Interviewer: The target is a Condensin complex subunit 1 C-terminal domain-containing protein from Araneus ventricosus: MTITLFVLASRDTNIIVRKQIIQSLTNILETYPDNPKAQECWLKCVFPLVQDPENTVQAKVLGVVEEKFLQNMLSDRNEEREALFLLLEKLAHGEYLPYQRYLRKAFKCWQNEKKLK

The starting binder is an antibody Fv: VH: QVQLQESGPGLVKPSETLSLTCTVSGGSASYKRESWIRQPPGKGLEWIGYIFGSFFPSYNPSLKSRVTISVDTAKNQFSLNLNSVTAADTAVYYCARRTRRLLSDGGRYYNMDVWGQGTPVTVSS VL: DIVMTQSPLSLPVTPGEPASMSCRSSQSLLSKRGRQRLDWYLQKPGQSPQLLIYLASNRFSGVSDRFSGSGSGTNFTLKISRVEAEDVGVYYCMQRLSVYPTFGPGTKVDIK

Co-folded model of the target and the binder:
């Protein structure tokens, strides 16, 4: 029930609503990174918005995706590495295999930016 | 129930590469932070490193320049290569992996609770 | 690097009596999520290490309730309420706060 409402909000025509759900679910995942429901909500509602047609929504999602994947990989703390590994494990199997395309989209964007630096 | 078994040569000459393999039975050899730990004779335990998902290693900084850990998912094995060995690398080498546990507060913790039997390696001319 | 120390390094014990050992870290092991990231292992003679206690105070599955762990921050204690002959071995603490785990030097428990 609750995840259905989050999916609807992530598809709202109003960009303010989409940005709010991105922030809210990212905050929930940051607080409970090992909770399966928080992971599911973030992967289903936030991650696909790397392809959002509105540039400021897309930029917001790319920022949180960079934090969860790139910045956590560089951390010297186990809990941050563990949070990353939990997401990678979900993406490696089952119903989230197709979601790897969103990670590839993010890498393509990062490659373009980081290659200039 | 998952079991781990180390294999490899027991004697390695100085300056050569130490190569060990850990065979996983009863489960997958991937996504469990497949780890290597060693214990020199009469001394304590030293963590060497792990690999996650075949692509994401983490190594002890004191060994990082000489260590490679890799996974062969088709053979259900993971391996340790330690280059340029000296007598200081003489030890019993253990492979290990982690199992995820559900905590009472709903969180998770990764216990390093599955260990191989250990394989002694001597570095000697 | 987080340096782990243990005392005593050698602990002679009498079966049936309690035993206690300590572990200290060079910095707090309290994580951002409020967990004491300290584990205890027992290595019996001729065997590989086995997990006893995780997150300072949680007994691993199958571990006797004679074992209890406590402590926080930089100071941790492992207690055996009534020592048995099978408890002989070396007890290691290990920090897992950082991505580079480190072990203490061990407390060797032997029967007097």
């Amino acid at each position: 029930m609750t995840i259905t409402l989050f999916v609807l909000a992530s598809r709202d025509t109003n960009i303010i609503v989409r940005k709010q759900i991105i922030q809210s679910l990212t905050n929930i995942l940051e607080t409970y990174p090992d909770n399966p429901k928080a992971q599911e909500c973030w992967l289903k509602c936030v991650f696909p918005l790397v392809q959002d047609p509105e540039n400021t929504v897309q930029a917001k999602v790319l920022g949180v995706v960079e934090e969860k994947f790139l910045q956590n990989m560089l951390s010297d703390r186990n809990e941050e590495r563990e949070a990353l590994f939990l997401l990678l494990e979900k993406l490696a199997h089952g119903e989230y295999l197709p979601y790897q395309r969103y990670l590839r989209k993010a890498f393509k964007c990062w490659q373009n930016e980081k290659k200039l630096k | 129930q998952v079991q781990l078994q180390e294999s490899g040569p027991g004697l390695v000459k100085p300056s050569e590469t130490l190569s060990l393999t850990c065979t996983v039975s009863g489960g997958s050899a991937s996504y469990k932070r497949e780890s290597w730990i060693r214990q020199p004779p009469g001394k304590g335990l030293e963590w060497i490193g792990y690999i996650f998902g075949s692509f994401f290693p983490s190594y002890n900084p004191s060994l990082k320049s000489r260590v490679t850990i890799s996974v062969d998912t088709a053979k259900n094995q993971f391996s340790l290569n330690l280059n340029s060995v000296t007598a200081a690398d003489t030890a019993v080498y253990y492979c290990a992996r982690r199992t995820r546990r559900l905590l009472s507060d709903g969180g998770r913790y990764y216990n390093m609770d599955v260990w191989g039997q250990g394989t002694p390696v001597t570095v000697s001319s | 690097d987080i340096v782990m120390t243990q005392s005593p390094l050698s602990l002679p014990v009498t079966p049936g009596e309690p035993a206690s050992m300590s572990c200290r870290s060079s910095q707090s092991l309290l994580s951002k999520r409020g967990r004491q990231r300290l584990d205890w292992y027992l290595q019996k003679p001729g065997q590989s290490p086995q997990l006893l206690i995780y997150l300072a105070s949680n007994r691993f599955s199958g571990v006797s309730d004679r074992f209890s762990g406590s402590g926080s921050g930089t100071n941790f204690t492992l207690k055996i309420s009534r020592v048995e002959a099978e408890d002989v071995g070396v007890y290691y603490c290990m920090q897992r706060l950082s991505v580079y785990p480190t072990f203490g030097p061990g407390t060797k428990v032997d029967i007097k």

Where do they meet?

Designer: All structures and binding changes here come from computation, not measurement. Heavy-chain aromatics cover target Met73, Phe85 and Leu88, basic residues face target Glu30, Asp34, Glu79 and Glu82, and CDR-L3 follows target Asp76 to Asn78. Numbering is sequential along each chain, and residues given no chain are the target's.

Interviewer: Is binding diminished with heavy-chain p.Arg108Lys plus light-chain p.Ser31Asn and p.Arg96Gln?

Designer: The originals touch, respectively, Asp34 and Pro36; Glu79; and Asn78 and Glu82. Yes, predicted binding is diminished. Hydrogen bonds persist, but lysine leaves Pro36 and glutamine loses the Glu82 salt bridge, either of which may matter.

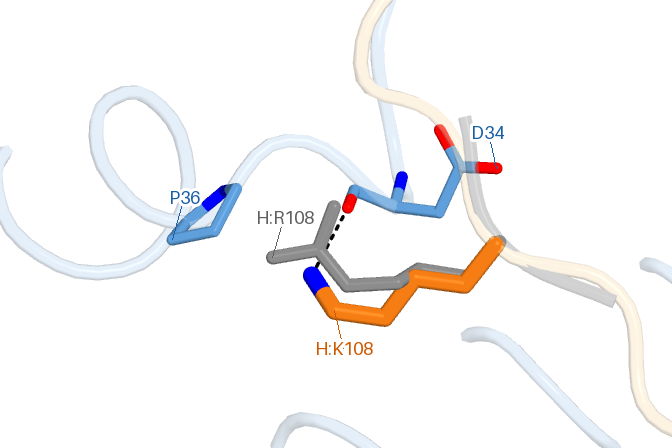
Heavy-chain p.Arg108Lys, old side chain gray and new orange, with target Asp34 and Pro36 in blue. Throughout, dashed lines are the polar contacts of just the one model drawn; only those that persist from model to model count as bonds in the text.

Interviewer: Would light-chain p.Ser31Phe and p.Arg33Ser make the complex more or less stable?

Designer: Serine hydrogen-bonds to Glu79; arginine touches Pro33 and Glu79 and pairs with Asp34. Less stable, as modelled. Phenylalanine lies against Arg77, Glu79 and Glu80, and the new serine bonds to Glu79, perhaps poor compensation for losing a charge among acids.

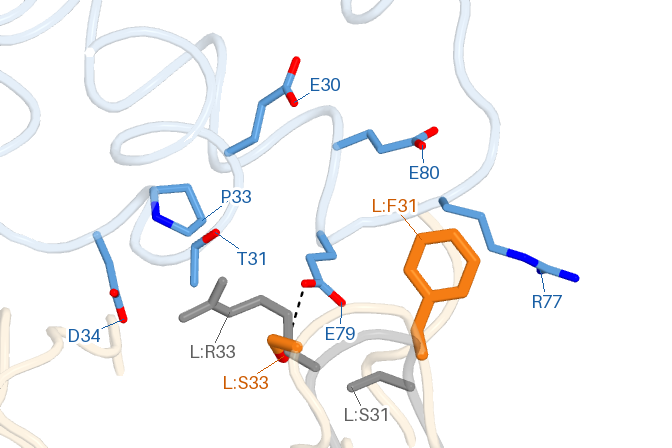
Light-chain p.Ser31Phe and p.Arg33Ser with target Asp34, Arg77 and Glu79.

Interviewer: Rate heavy-chain p.Phe52Tyr with light-chain p.Lys32Ile for affinity.

Designer: Phenylalanine rests on Phe85 and Leu88, and lysine pairs with Glu30. Strongly negative, by prediction. No reliable pose emerges, so blaming a buried hydroxyl or the missing charge is conjecture.

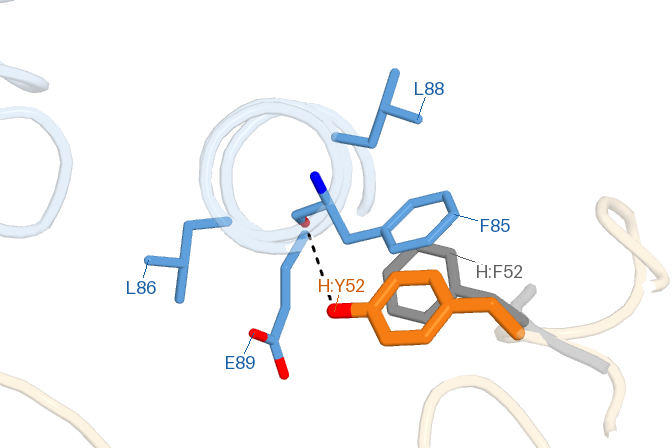
Heavy-chain p.Phe52Tyr with target Phe85 and Leu88.

Interviewer: Do heavy-chain p.Tyr110Gly and light-chain p.Ser31Pro and p.Arg33Ile diminish binding?

Designer: Tyrosine covers Leu86, while the light-chain pair engages Pro33, Asp34 and Glu79. Yes, computed binding is greatly diminished. The binder's placement is too uncertain to reveal why, though glycine and proline can both disturb loop shape.

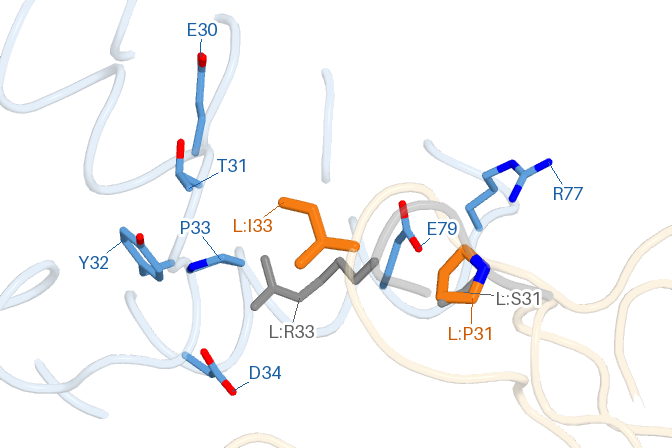
Light-chain p.Ser31Pro and p.Arg33Ile with target Pro33, Asp34 and Glu79.

Interviewer: With heavy-chain p.Ser54Phe and light-chain p.Arg37Tyr, is the complex more or less stable?

Designer: The CDR-H2 serine has no lasting contact; the CDR-L1 arginine bridges Glu79 and Glu82. More stable in the prediction, so this becomes the parent sequence. Tyrosine packs against and hydrogen-bonds to Glu79, while phenylalanine finds no partner. Heavy-chain Arg33 and Arg98 gain salt bridges to target Glu89 and Glu82, although light-chain Arg96 loses its own. That redistribution may help, but neither mutation is isolated.

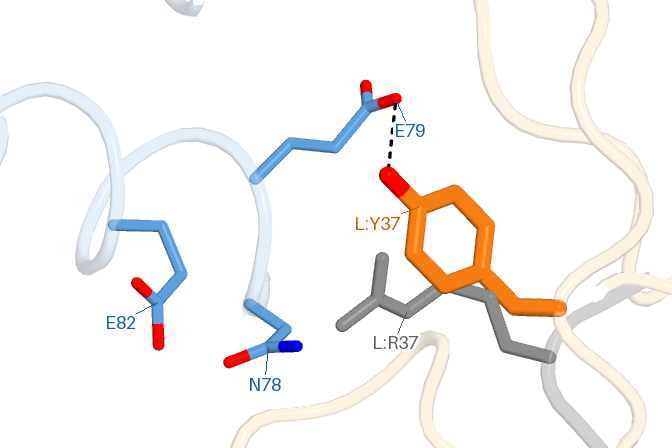
Light-chain p.Arg37Tyr with target Asn78, Glu79 and Glu82.

Interviewer: Are heavy-chain p.Arg108Lys and light-chain p.Tyr37Arg positive, negative or null for affinity?

Designer: Arginine's backbone bonds to Asp34, with its charge near Lys90; tyrosine holds Glu79. Negative, by prediction. Lysine keeps Asp34 and the restored arginine regains its acids, but both recent heavy-chain salt bridges vanish, suggesting that arrangement is useful.

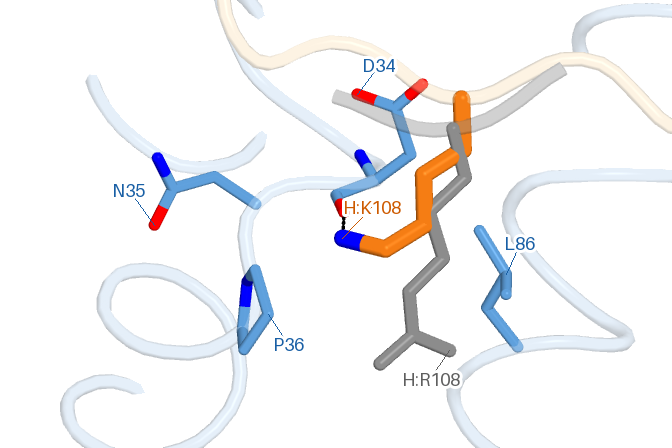
Heavy-chain p.Arg108Lys with target Asp34, Pro36 and Leu86.

Interviewer: Is binding diminished in the heavy-chain p.Gly107Thr and p.Tyr109Phe variant?

Designer: In CDR-H3, glycine grazes Asp34 and Asn35, and tyrosine has no regular partner. No, predicted binding is about unchanged. Threonine settles against Asp34 and phenylalanine stays free. Losing a Glu89 salt bridge and an Asp34 hydrogen bond elsewhere may offset that packing. Neither mutation is kept.

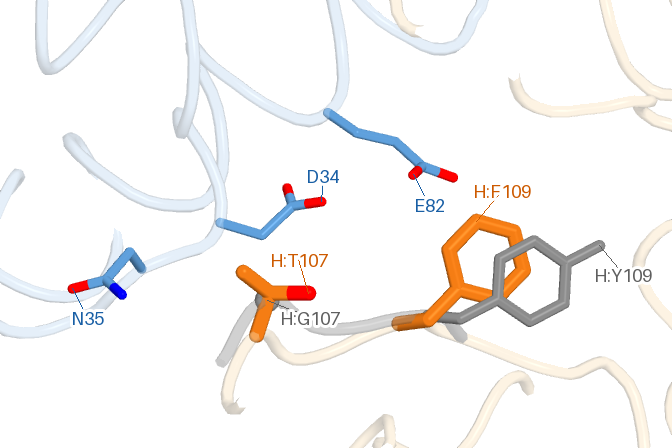
Heavy-chain p.Gly107Thr and p.Tyr109Phe with target Asp34, Asn35 and Glu82.

Interviewer: Would heavy-chain p.Asp105Tyr and p.Gly107Thr raise or lower stability?

Designer: Aspartate skims Asn35, and glycine Asp34 and Asn35. Modelled stability rises, and both join the parent sequence. Their contacts remain slight, but heavy-chain Tyr109 replaces heavy-chain Tyr110 on target Leu86, and light-chain Arg35 pairs with Glu79. Removing an acid near Asp34 plausibly helps.

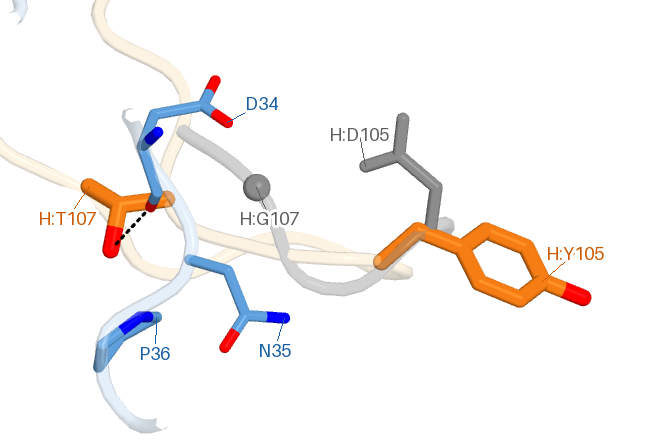
Heavy-chain p.Asp105Tyr and p.Gly107Thr with target Asp34, Asn35 and Pro36.

Interviewer: Rate heavy-chain p.Tyr109Phe with light-chain p.Lys32Asn and p.Tyr37Gly.

Designer: These positions hold, respectively, Leu86; Glu30 and Glu80; and Glu79. Strongly negative for expected affinity. Phenylalanine and glycine make no lasting contact, and asparagine only brushes Glu79 and Glu80. Neighbouring light-chain Arg33 also loses salt bridges, so CDR-L1's grip probably loosens.

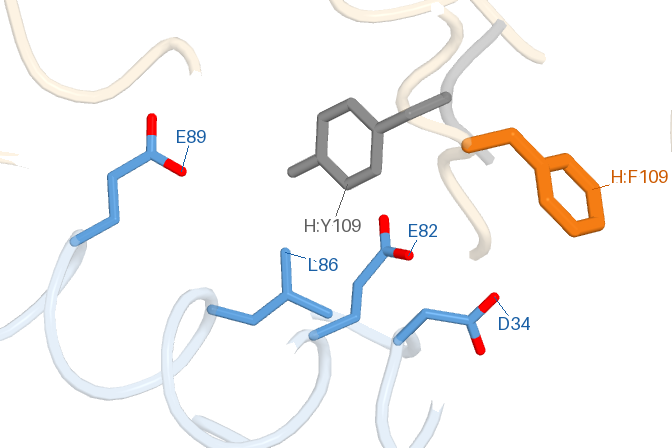
Heavy-chain p.Tyr109Phe with target Asp34, Glu82 and Leu86.

Interviewer: Do heavy-chain p.Tyr109Phe and light-chain p.Arg35Lys diminish binding?

Designer: Tyrosine touches Leu86; arginine bridges Asp34 and Glu79. No, computed binding is about the same, and the parent sequence stays. Phenylalanine meets Pro36 and lysine retains Asp34, apparently adequate substitutes.

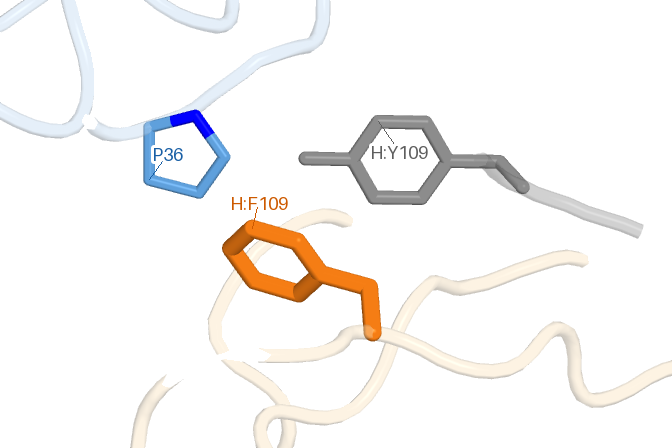
Heavy-chain p.Tyr109Phe with target Pro36, the old binder overlaid on the new pose.

Interviewer: Would light-chain p.Tyr37Glu and p.Leu97Ile leave the complex more or less stable?

Designer: Tyrosine holds Glu79; leucine touches Arg77 and bonds backbone to backbone with Asn78. Far less stable, as predicted. Isoleucine preserves leucine's contacts, but glutamate disengages, and nearby bonds to Glu79 and Glu30 disappear. Repulsion between acids is a likely cause.

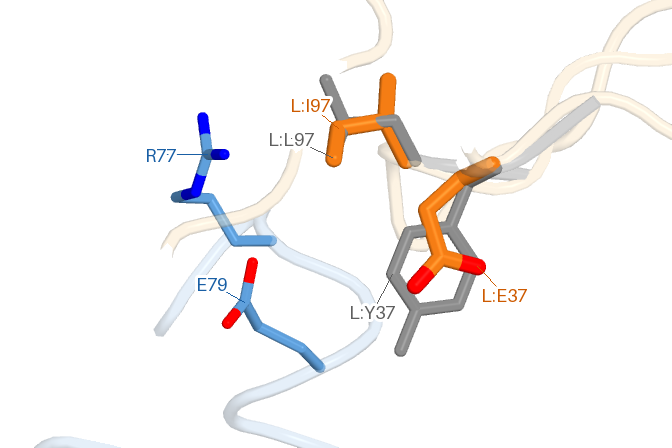
Light-chain p.Tyr37Glu and p.Leu97Ile with target Arg77 and Glu79.

Interviewer: How do heavy-chain p.Leu102Glu and light-chain p.Ser98Leu rate?

Designer: Leucine rests on Pro36, and serine skims Asp76 to Asn78. Null for predicted affinity, most likely, so neither is kept. Glutamate retains Pro36 and pairs with Lys90, perhaps only repaying the cost of shedding water. The new leucine takes over Arg77 from light-chain Leu97.

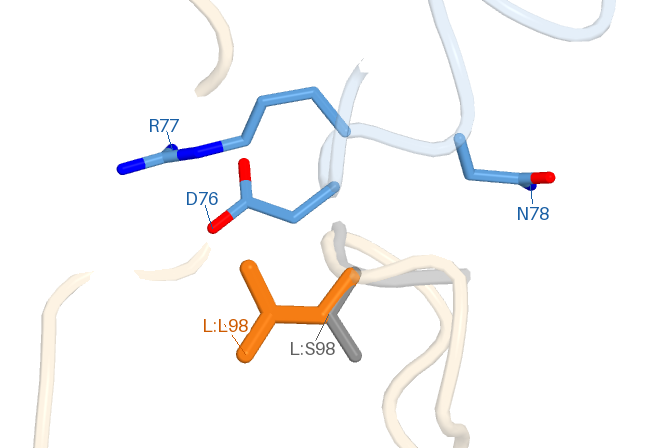
Light-chain p.Ser98Leu with target Asp76, Arg77 and Asn78.

Interviewer: Is binding diminished by heavy-chain p.Thr99Ser with light-chain p.Arg35Lys and p.Ser98Leu?

Designer: Threonine lacks a regular contact, arginine bridges Asp34 and Glu79, and serine skims Asp76 to Asn78. No, predicted binding is enhanced, and all three enter the parent sequence. Lysine keeps Asp34, leucine meets Arg77, and the new serine stays unengaged. Heavy-chain Lys32 gains a salt bridge to Glu89, and heavy-chain Tyr50 a hydrogen bond to Arg81. The benefit may be indirect, and no single mutation can claim it.

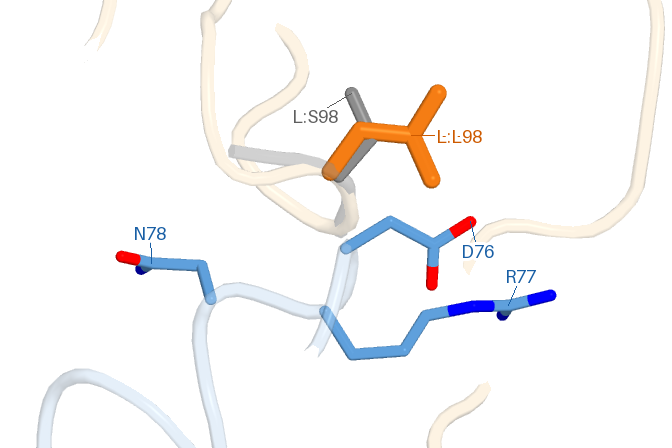
Light-chain p.Ser98Leu with target Asp76, Arg77 and Asn78.

Interviewer: Is the complex more or less stable with light-chain p.Leu97Arg and p.Val99Leu?

Designer: Their backbones bond to Asn78 and Asp76, and valine nestles against Asp76, Arg77 and Arg81. Far less stable, as modelled. The backbone bonds survive, but the pose shifts and arginine sits beside Arg77. Like charges, added bulk or both may be responsible.

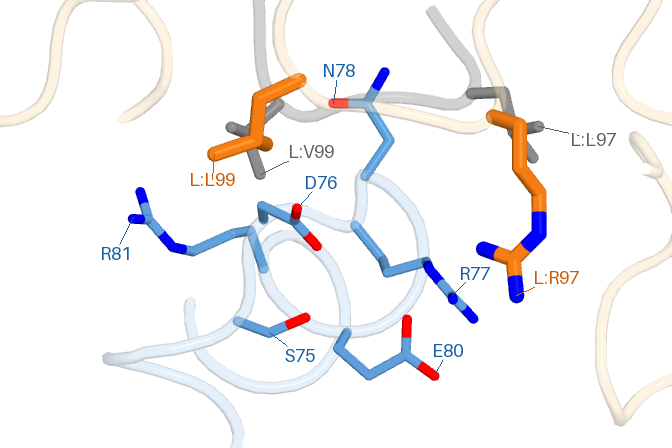
Light-chain p.Leu97Arg and p.Val99Leu with target Asp76, Arg77, Asn78 and Arg81.

Interviewer: Rate heavy-chain p.Phe52Trp with light-chain p.Lys35Tyr and p.Leu97Tyr.

Designer: Phenylalanine covers Phe85 and Leu88, lysine pairs with Asp34, and leucine's backbone holds Asn78. Negative for computed affinity. Tryptophan additionally reaches Glu89 and light-chain Tyr97 bonds to Arg77, but light-chain Tyr35 merely grazes Glu79. Asp34 loses its salt bridges to both that position and heavy-chain Arg100, possibly outweighing the extra packing.

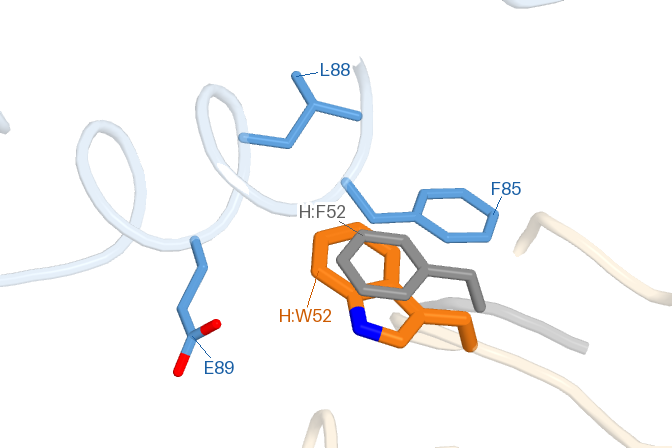
Heavy-chain p.Phe52Trp with target Phe85, Leu88 and Glu89.

Interviewer: Do light-chain p.Lys35Tyr and p.Leu98Ser diminish binding?

Designer: Lysine pairs with Asp34, and leucine lies against Arg77. Yes, expected binding is diminished. Both replacements make only glancing contact. Light-chain Leu97 recovers Arg77, but the same Asp34 bridges disappear, again casting suspicion on losing lysine.

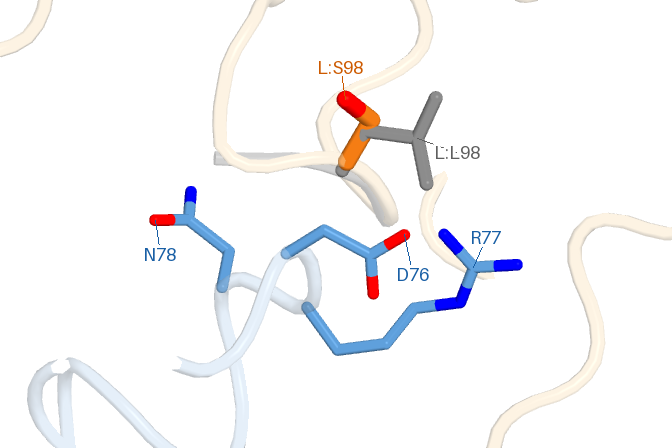
Light-chain p.Leu98Ser with target Asp76, Arg77 and Asn78.

Interviewer: Would heavy-chain p.Arg33Asn and p.Ser58Glu with light-chain p.Arg96Gln raise or lower stability?

Designer: The heavy-chain arginine bonds to Asn78 and pairs with Glu82, serine brushes Arg81, and the light-chain arginine's backbone holds Asn78. Predicted stability falls sharply. Glutamate pairs with Arg81 and glutamine keeps the backbone bond, but asparagine disengages. Losing the Glu82 bridge probably contributes, alongside rearranged CDR-H3 contacts.

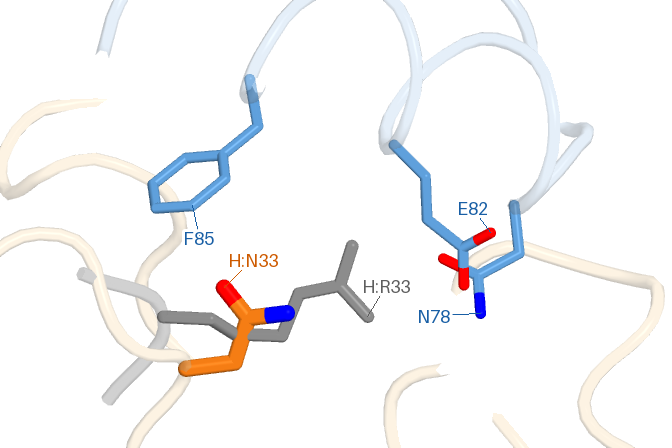
Heavy-chain p.Arg33Asn with target Asn78, Glu82 and Phe85.

Interviewer: Which design is best overall?

Designer: The one carrying heavy-chain p.Ser54Phe, p.Thr99Ser, p.Asp105Tyr and p.Gly107Thr, with light-chain p.Arg35Lys, p.Arg37Tyr and p.Ser98Leu. It is predicted to bind far better than the start: VH: QVQLQESGPGLVKPSETLSLTCTVSGGSASYKRESWIRQPPGKGLEWIGYIFGFFFPSYNPSLKSRVTISVDTAKNQFSLNLNSVTAADTAVYYCARRSRRLLSYGTRYYNMDVWGQGTPVTVSS VL: DIVMTQSPLSLPVTPGEPASMSCRSSQSLLSKRGKQYLDWYLQKPGQSPQLLIYLASNRFSGVSDRFSGSGSGTNFTLKISRVEAEDVGVYYCMQRLLVYPTFGPGTKVDIK

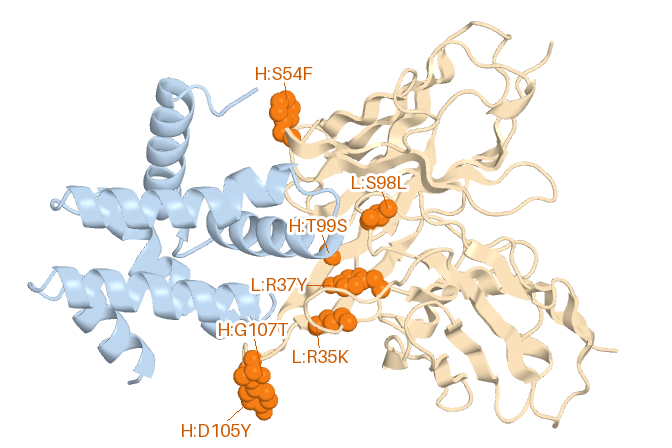
The final complex, target pale blue and binder pale orange, with mutated side chains as orange spheres.

Interviewer: What does this target want from a binder?

Designer: The predictions favor aromatic packing beside positive charge. Heavy-chain Tyr50, Phe52 and Phe56 cover the hydrophobic patch around target Phe85, while heavy-chain Tyr109 reaches target Pro36 and Leu86. Light-chain Lys32, Arg33 and Lys35 serve target Glu30, Asp34, Glu79 and Glu80, and heavy-chain Lys32 and Arg33 serve target Glu89 and Glu82.

They also favor hydroxyls at light-chain Ser31 and Tyr37 for target Glu79, and aliphatic residues at light-chain 97 to 99, where the backbone bonds to target Asp76 and Asn78.

They disfavor stripping CDR-L1's contacting lysines or light-chain Arg33, glutamate or glycine at light-chain 37, arginine beside target Arg77, and replacing heavy-chain Arg33 or Phe52. Because every variant combines mutations, each single-position preference remains an inference.